The target is a DUF4999 domain-containing protein from Bacteroides, possibly just one domain of it, and the binder is a 120-residue nanobody. Every structure and binding effect described here is predicted by computer, and none has been measured in a laboratory.

Target sequence: MSAMIPFFSSCSDDDSVNEWDMSYVSLLPADYLRPTPSFTLKHVEEEGIEGSVEFQFMATTQKAVAQDINVNIDATCDGISADKINLTSKTAVIKANATASEPITLSITDWDELESIKGEANYTLRIKITGIESTATDVANAAYYQEIVLKISKSAERKKENVLLTNAKDWIFTFMEGVENPESNSVRRNRKQ

Starting nanobody: QVQLVESGGGLVQAGGSLRLSCAASGSDFFPLEMGWYRQAPGKQREVVATSFFDGYTKYADSVKGRFTISRDNDKNTVDLQMNNLKPEDTADYYCRARVIGENGTTEDYWGQGTQVTVSS

Backbone model:
């Protein structure tokens, strides 16, 4: 910024703040060299849901400032209660003269709410900046934040059942597929063929 | 290391249009910010427009409404559409990328520039 820049060259309602002097905060996946992941849950009927969400991200700024920046963060997902969405912190701190915070981990491992929901479903998890606090005067408290959007897919699988082997053809079919342990006391395979 | 390749400069009459393009290439980098700067003869280099990886854009006041920056994160390109060009837009135009590398450090890379001349 220079005091030599004329005030009257600005056409915006920006009183005296030069947008080029402002630092903007964004969220960046910690593994920023790879595509943002999506997550798949496997719901086996009457057995439960397998899978987990674990995702690391950090707060970043394109221009370091001379003071700490405290970045308040929240995560939401329609259809999943907030107490199931764990963040290792709801505040990311970009230290003075740094351009990134330490990573924050988001995790979801408890899927009890989804066990009664049958079939396939899709969920959208959103990680947002909810506030920025700093003593710096060159940090935007801006409407320009981007959210991180993560997709979670729940697939549905039917439980395989054992069937009793009743003749040599059934036994040969089962053995040739290599699939059905005919197994415990009563051979747990569903008879279907 | 990152390399920036610029194209699209040239001579145009006042009121005309040009489109500048810049592509970043290299390994193990993420462009946090890509943008365009310009330097007229005898003047300091000044920012024209930038685009951040999250989609936010900024423009110098002198080009707002006339220039449009666009970015393709998949191709690591940034384009500058320049409309209603004026003689005062005559300058060398430089692509800049601020990147974060494999070890988390940020670095600036610059293109070699492309000349834009606007005649009246």
């Amino acid at each position: 910024m220079s005091a030599m820049i004329p005030f009257f060259s600005s056409c915006s309602d920006d009183d005296s703040v030069n947008e080029w002097d402002m630092s903007y905060v964004s969220l960046l996946p910690a593994d920023y060299l790879r595509p943002t992941p999506s997550f798949t849950l496997k719901h086996v009927e009457e057995e439960g849901i397998e899978g987990s969400v674990e995702f690391q991200f950090m707060a970043t700024t394109q221009k370091a400032v001379a003071q700490d920046i405290n970045v308040n963060i929240d995560a939401t997902c329609d259809g999943i209660s907030a107490d199931k969405i764990n963040l290792t912190s709801k505040t990311a701190v970009i230290k003075a003269n740094a351009t990134a915070s330490e990573p924050i981990t988001l995790s979801i491992t408890d899927w009890d709410e989804l066990e009664s929901i049958k079939g396939e479903a899709n969920y959208t998890l959103r990680i947002k900046i909810t506030g920025i606090e700093s003593t710096a005067t060159d940090v935007a408290n801006a409407a320009y934040y981007q959210e991180i959007v993560l997709k979670i897919s729940k697939s549905a699988e039917r439980k395989k059942e054992n069937v009793l082997l009743t003749n040599a053809k059934d036994w040969i079919f089962t053995f040739m597929e290599g699939v059905e342990n005919p197994e415990s006391n009563s051979v747990r395979r569903n008879r279907k063929q | 290391q990152v390399q920036l390749v610029e194209s699209g400069g040239g001579l145009v009459q006042a009121g005309g249009s040009l489109r500048l393009s810049c592509a970043a290439s290299g390994s193990d980098f993420f462009p946090l910010e890509m943008g365009w700067y310009r330097q007229a003869p005898g003047k300091q280099r000044e920012v024209v427009a930038t685009s951040f990886f999250d989609g936010y854009t900024k423009y110098a006041d002198s080009v707002k409404g006339r220039f449009t920056i666009s970015r393709d994160n998949d191709k690591n390109t940034v384009d500058l559409q320049m409309n209603n060009l004026k003689p005062e837009d005559t300058a060398d135009y430089y692509c800049r990328a601020r990147v974060i590398g494999e070890n988390g450090t940020t670095e600036d890379y610059w293109g070699q520039g492309t000349q834009v001349t606007v005649s009246s």

Residues are numbered sequentially along each chain, without an antibody numbering scheme. In the starting model, the binder's CDR1 and CDR3 meet around target Y32, and CDR3 also reaches the loop carrying target Q62. CDR2 lies against target strand residues Y24, S26 and L28, and joins framework V47 in covering target W20 on a helix.

All mutations are in the binder. Each variant is compared with the parent sequence, the best design so far, and a mutation is kept only where stated.

T106 in CDR3 grazes target T99. If you tried T106->I, what outcome for binding would you anticipate?

Prediction: A large decline. The variant has no reliably modelled pose. Losing the hydroxyl beside a polar target loop may matter, though so light a contact hardly explains the size of the effect.

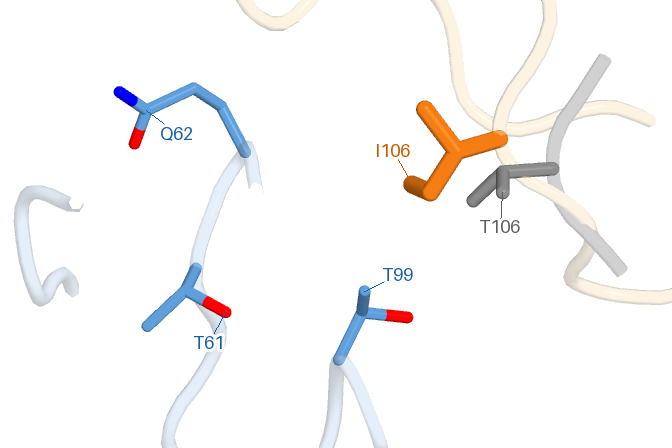
T106->I near target T61, Q62 and T99, with the old side chain in gray, the new one in orange and target residues in blue. Only one of the repeated predictions is pictured each time, with dashes for its possible hydrogen bonds; the text goes by what most predictions agree on, which may be fewer bonds.

Consider I100->R, at a CDR3 residue that rests against target Y32. Does it raise, lower, or preserve binding?

Prediction: Lowers it sharply. No dependable pose emerges, probably because a long, charged side chain is a poor substitute for compact hydrocarbon against the tyrosine ring.

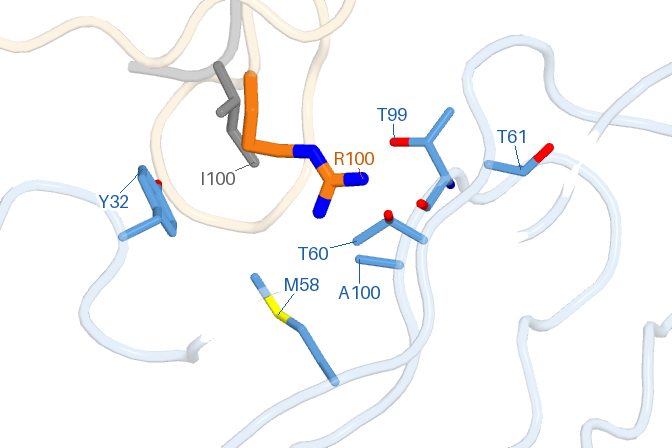
I100->R overlaid on the parent's pose, with target Y32, M58, T60, T61, T99 and A100.

F30 in CDR1 sits against target L28 and Y32. Does F30->E do anything to binding at all?

Prediction: Yes, it weakens it greatly. The binder can no longer be placed with confidence. Glutamate likely pays to shed its water at this hydrophobic patch while offering little of the ring's packing.

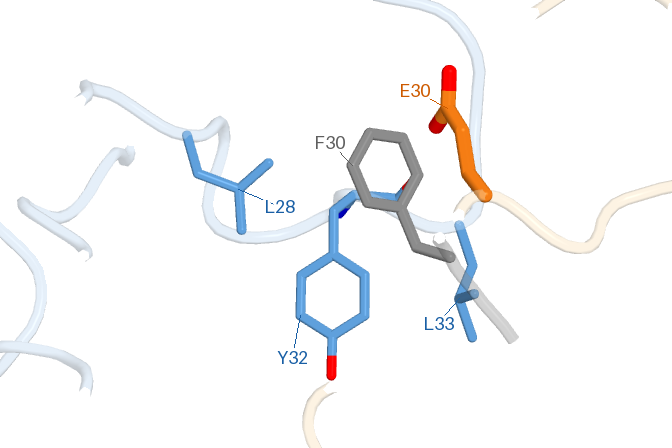
F30->E overlaid on the parent's pose, with target L28, Y32 and L33.

R98 in CDR3 hydrogen-bonds to the backbone of target Q62. What would you expect from R98->W?

Prediction: A steep decline. The model finds no convincing pose. A rigid, bulky indole may not fit where a flexible, positively charged chain reaches the target loop.

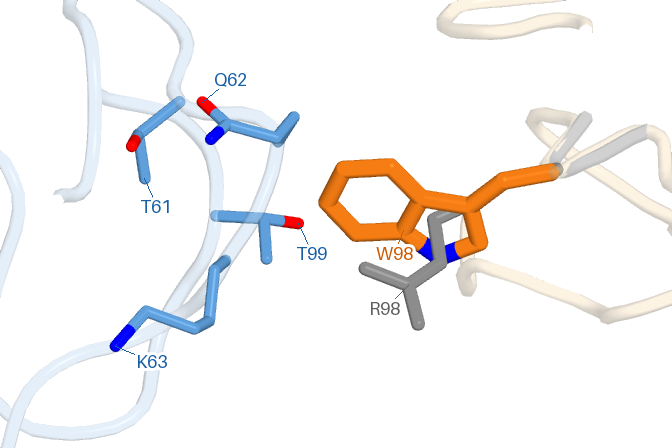
R98->W overlaid on the parent's pose, with target T61, Q62, K63 and T99.

Consider F29->L, where the CDR1 phenylalanine only brushes target L33. Is binding raised, lowered, or preserved?

Prediction: Lowered substantially. The pose becomes uncertain, which that faint contact does not explain. The ring may help hold CDR1 in shape.

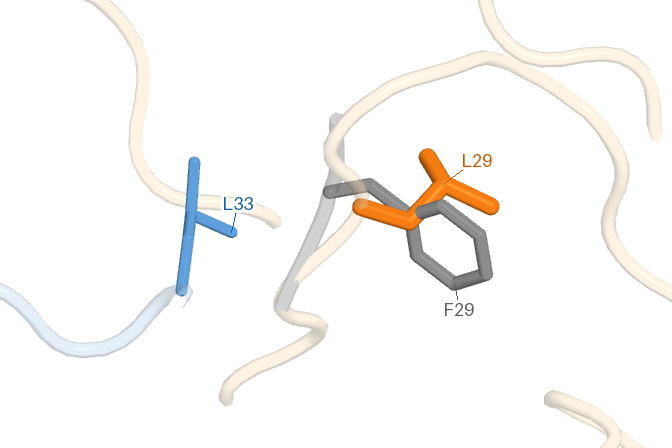
F29->L beside target L33.

Y59 in CDR2 makes glancing contact with target E19 and W20. Does Y59->F affect binding at all?

Prediction: Yes, it weakens it greatly. Removing a single hydroxyl leaves no trustworthy pose. The contacts offer no clear reason, although the hydroxyl might support the nanobody's own structure.

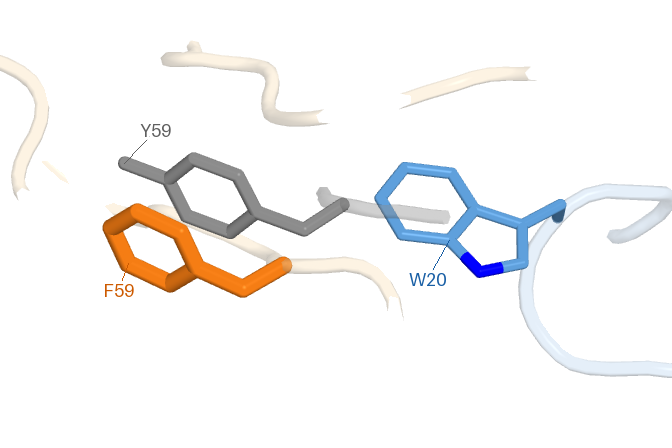
Y59->F beside target W20.

D54 in CDR2 hydrogen-bonds to target S26 and leans on target Q146. If you tried D54->N, what would you anticipate?

Prediction: An improvement. Asparagine keeps both contacts and is nearly the same shape, so the benefit plausibly comes from removing a negative charge at the interface. N54 joins the parent sequence.

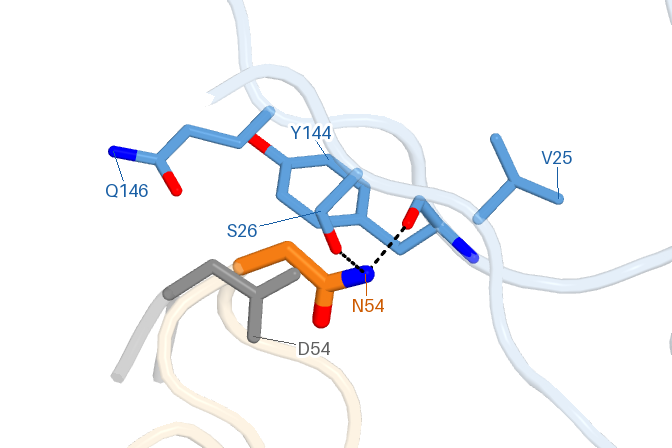
D54->N with target V25, S26, Y144 and Q146.

Consider G101->F, at a CDR3 glycine whose backbone hydrogen-bonds to target Y32. Does binding rise, fall, or hold?

Prediction: It falls. The hydrogen bond survives, but the ring adds no contact. The loop may need a backbone shape that glycine adopts more easily than other residues.

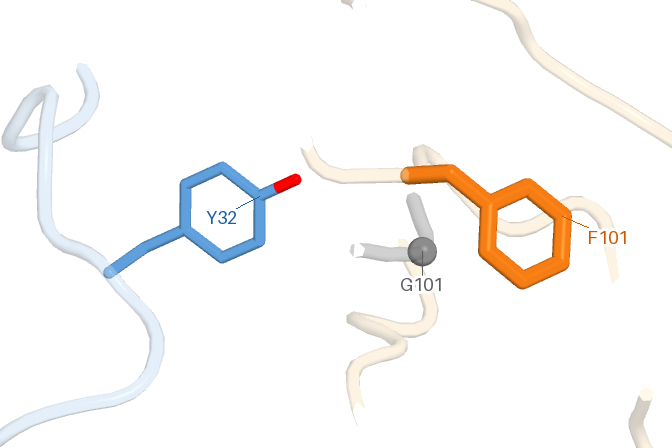
G101->F beside target Y32.

In the current parent sequence, R98 both packs against target Q62 and hydrogen-bonds to its backbone. Does R98->K do anything to binding?

Prediction: Not really, it's about neutral. Lysine keeps the packing but loses the hydrogen bond, and the bond from binder N54 to target S26 also disappears. Taken with the tryptophan variant, this suggests that a slender, positive side chain matters more than that particular bond. R98 stays.

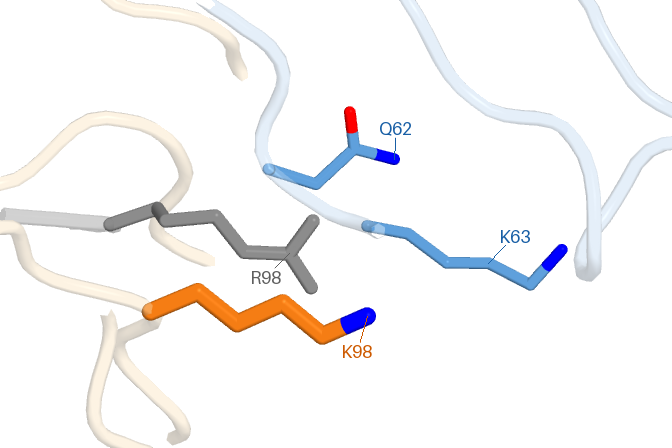
R98->K with target Q62 and K63.

G101 still offers only its backbone to target Y32. What outcome would you expect from G101->V?

Prediction: A large decline. Again the hydrogen bond persists, so the contacts do not account for the loss. Valine branches close to the backbone and restricts it more than phenylalanine does, which would fit a need for glycine's freedom here.

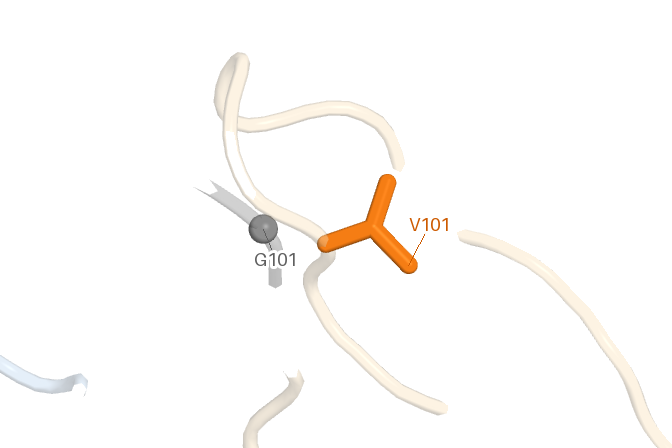
G101->V, with no target residue near enough to be drawn.

Consider K58->G. This CDR2 lysine hydrogen-bonds to the backbone of target E19 and lies against both E19 and W20. Does the mutation raise, lower, or preserve binding?

Prediction: Lowers it. Glycine hardly reaches either residue. The likely cost is losing both an amine that bonds to the target helix and a hydrocarbon stem that covers the tryptophan.

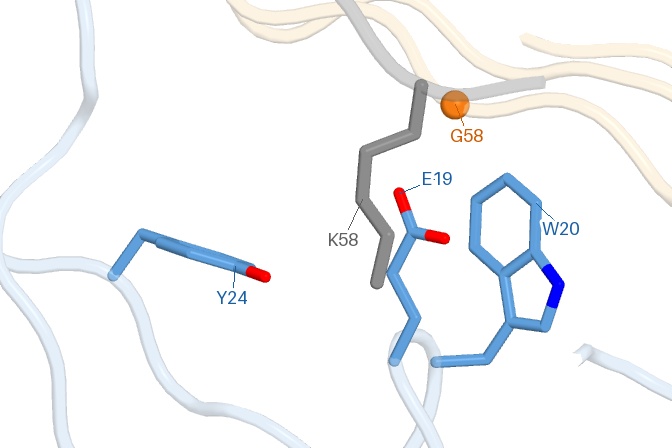
K58->G with target E19, W20 and Y24.

Back in CDR3, I100 rests on target Y32. Does I100->E make any difference to binding?

Prediction: Yes, it weakens it severely. As with arginine, no reliable pose is found. Since both charges fare badly, the site probably calls for a nonpolar side chain.

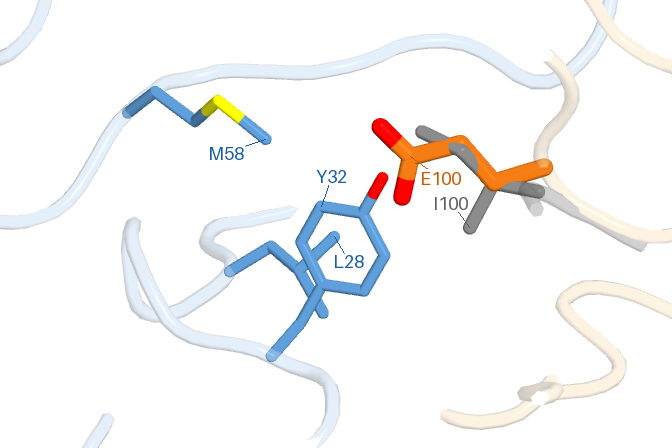
I100->E overlaid on the parent's pose, with target L28, Y32 and M58.

G104 in CDR3 hydrogen-bonds to target Y32 through its backbone. If you tried G104->R, what would you anticipate?

Prediction: An improvement. Arginine retains that bond and adds packing against target Y32, M58 and P103, while binder E33 gains contact with target Q62. The long side chain seems to cover surface that glycine leaves unused. R104 is carried forward alongside N54.

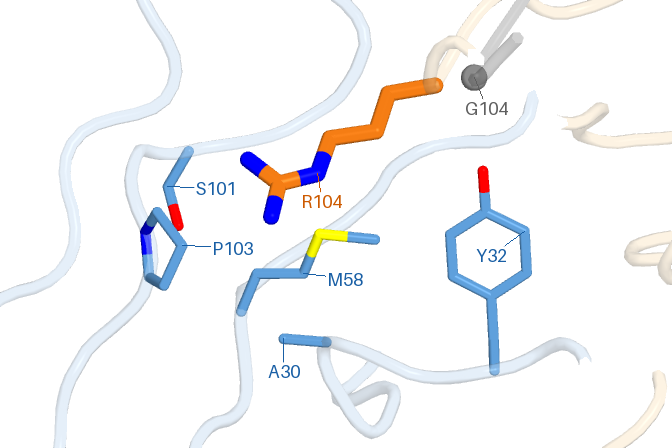
G104->R with target A30, Y32, M58, S101 and P103.

Consider I100->L, again at the residue resting on target Y32. Does binding go up, go down, or stay level?

Prediction: It stays about level. Leucine also packs against Y32, and its matching size and hydrophobicity presumably let it do the same job. The parent sequence keeps I100.

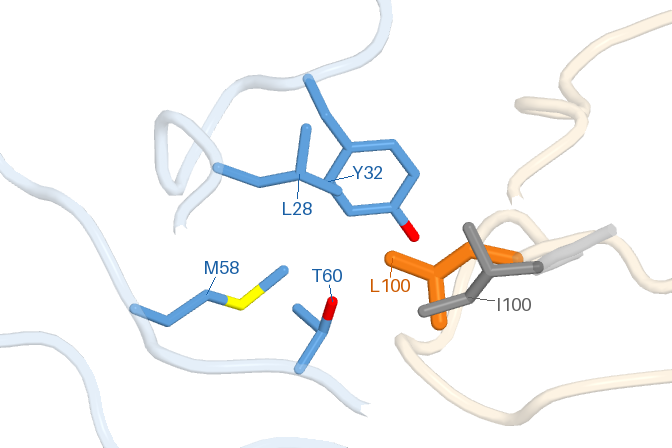
I100->L with target L28, Y32, M58 and T60.

The binder's L32, in CDR1, presses against target Q62. Does L32->S do anything to binding at all?

Prediction: Yes, it weakens it greatly. Serine makes no lasting target contact, and the binder shifts. Binder R98, R104 and T106 lose their packing against target Q62, P103 and T99, respectively. Leucine's bulk therefore appears to help seat CDR3 as well.

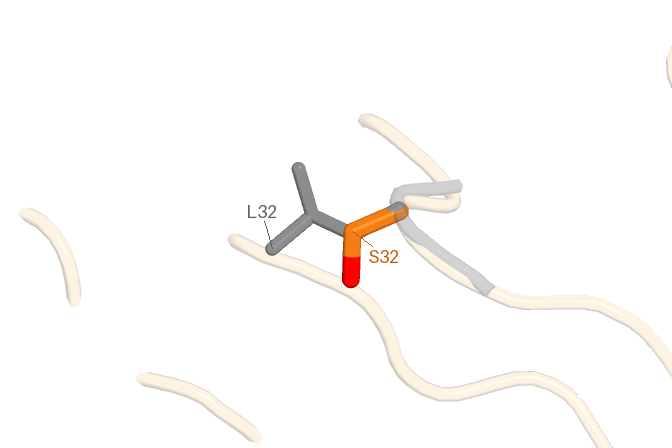
L32->S with the parent overlaid on the variant's pose and no target residue near enough to be drawn.

What would you expect from I100->V, which alters the side chain lying against target Y32?

Prediction: A decline. Valine still touches Y32, but binder K58 loses packing with target Y24, and binder R104 with target P103. Being one carbon smaller than isoleucine or leucine, it may underfill the site and let the interface loosen.

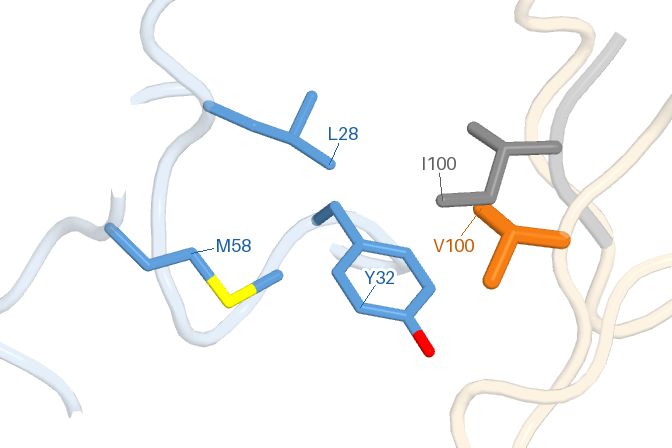
I100->V with target L28, Y32 and M58.

Consider G55->S, at a CDR2 glycine that skims target Q146. Does it raise, lower, or preserve binding?

Prediction: Roughly preserves it. Serine has no consistent contact with the target, although binder T106 gains one with target Q62. The position seems peripheral enough to accept a small side chain. G55 stays.

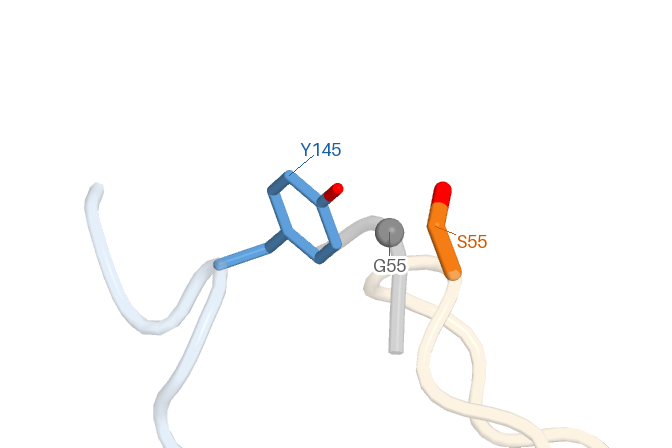
G55->S beside target Y145.

In the parent sequence as it now stands, N54 packs against target Q146 without a hydrogen bond to S26. Does N54->Y change binding at all?

Prediction: Yes, it strengthens it. Tyrosine contacts target S26, A142, Y145 and Q146. Its broad ring likely bridges the strand and the neighboring helix and loop better than a small amide can. Y54 is kept.

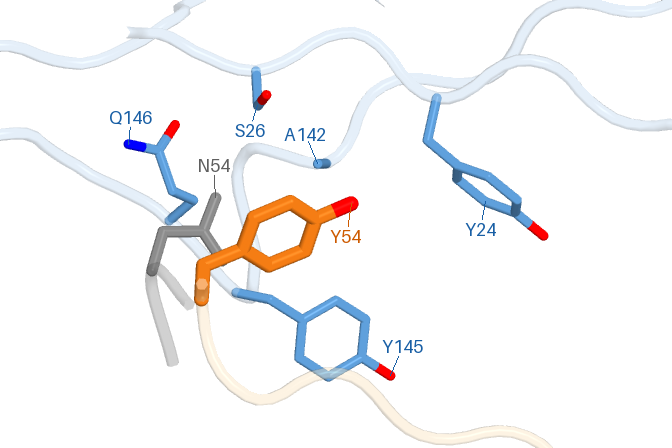
N54->Y with target Y24, S26, A142, Y145 and Q146.

The best design overall is D54->Y/G104->R relative to the start, with position 54 reached by way of asparagine. It is predicted to bind far better than the starting nanobody, and its interface is modelled with confidence.

Final sequence: QVQLVESGGGLVQAGGSLRLSCAASGSDFFPLEMGWYRQAPGKQREVVATSFFYGYTKYADSVKGRFTISRDNDKNTVDLQMNNLKPEDTADYYCRARVIGENRTTEDYWGQGTQVTVSS

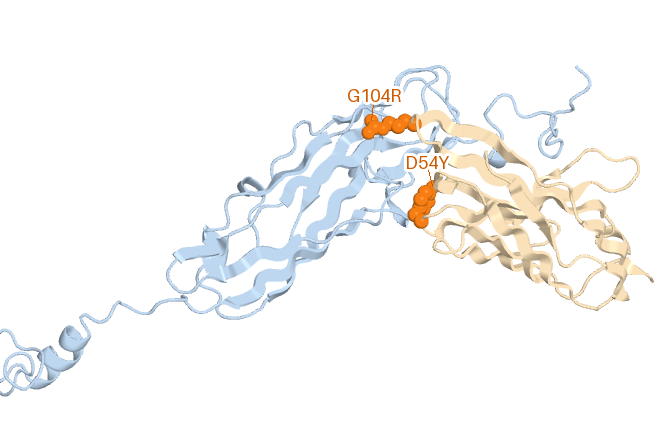
The whole final complex, with the target in pale blue, the binder in pale orange and the side chains that differ from the start as orange spheres.

The predictions favor a binder that surrounds target Y32. That means a hydrophobic ring at binder position 30, isoleucine or leucine at 100, glycine at 101, and arginine at 104 to extend the contact to target M58 and P103. Beside target Q62, they favor leucine at binder position 32 and a flexible, positive residue at 98, with T106 against target T99, where it forms a hydrogen bond in the final model.

In CDR2, the preference is for an uncharged residue at 54, with tyrosine the best of those tried, and for lysine at 58 to engage target E19, W20 and Y24. Binder V47, T50, F52, F53 and Y56 also pack against the target, but no variant tests them.

The models disfavor charge at binder position 100, glutamate at 30, smaller side chains at 32, 58 or 100, tryptophan at 98, and phenylalanine or valine at 101. They also favor leaving binder F29, Y59 and T106 alone, since even modest mutations there bring large predicted losses despite only faint target contacts at the start.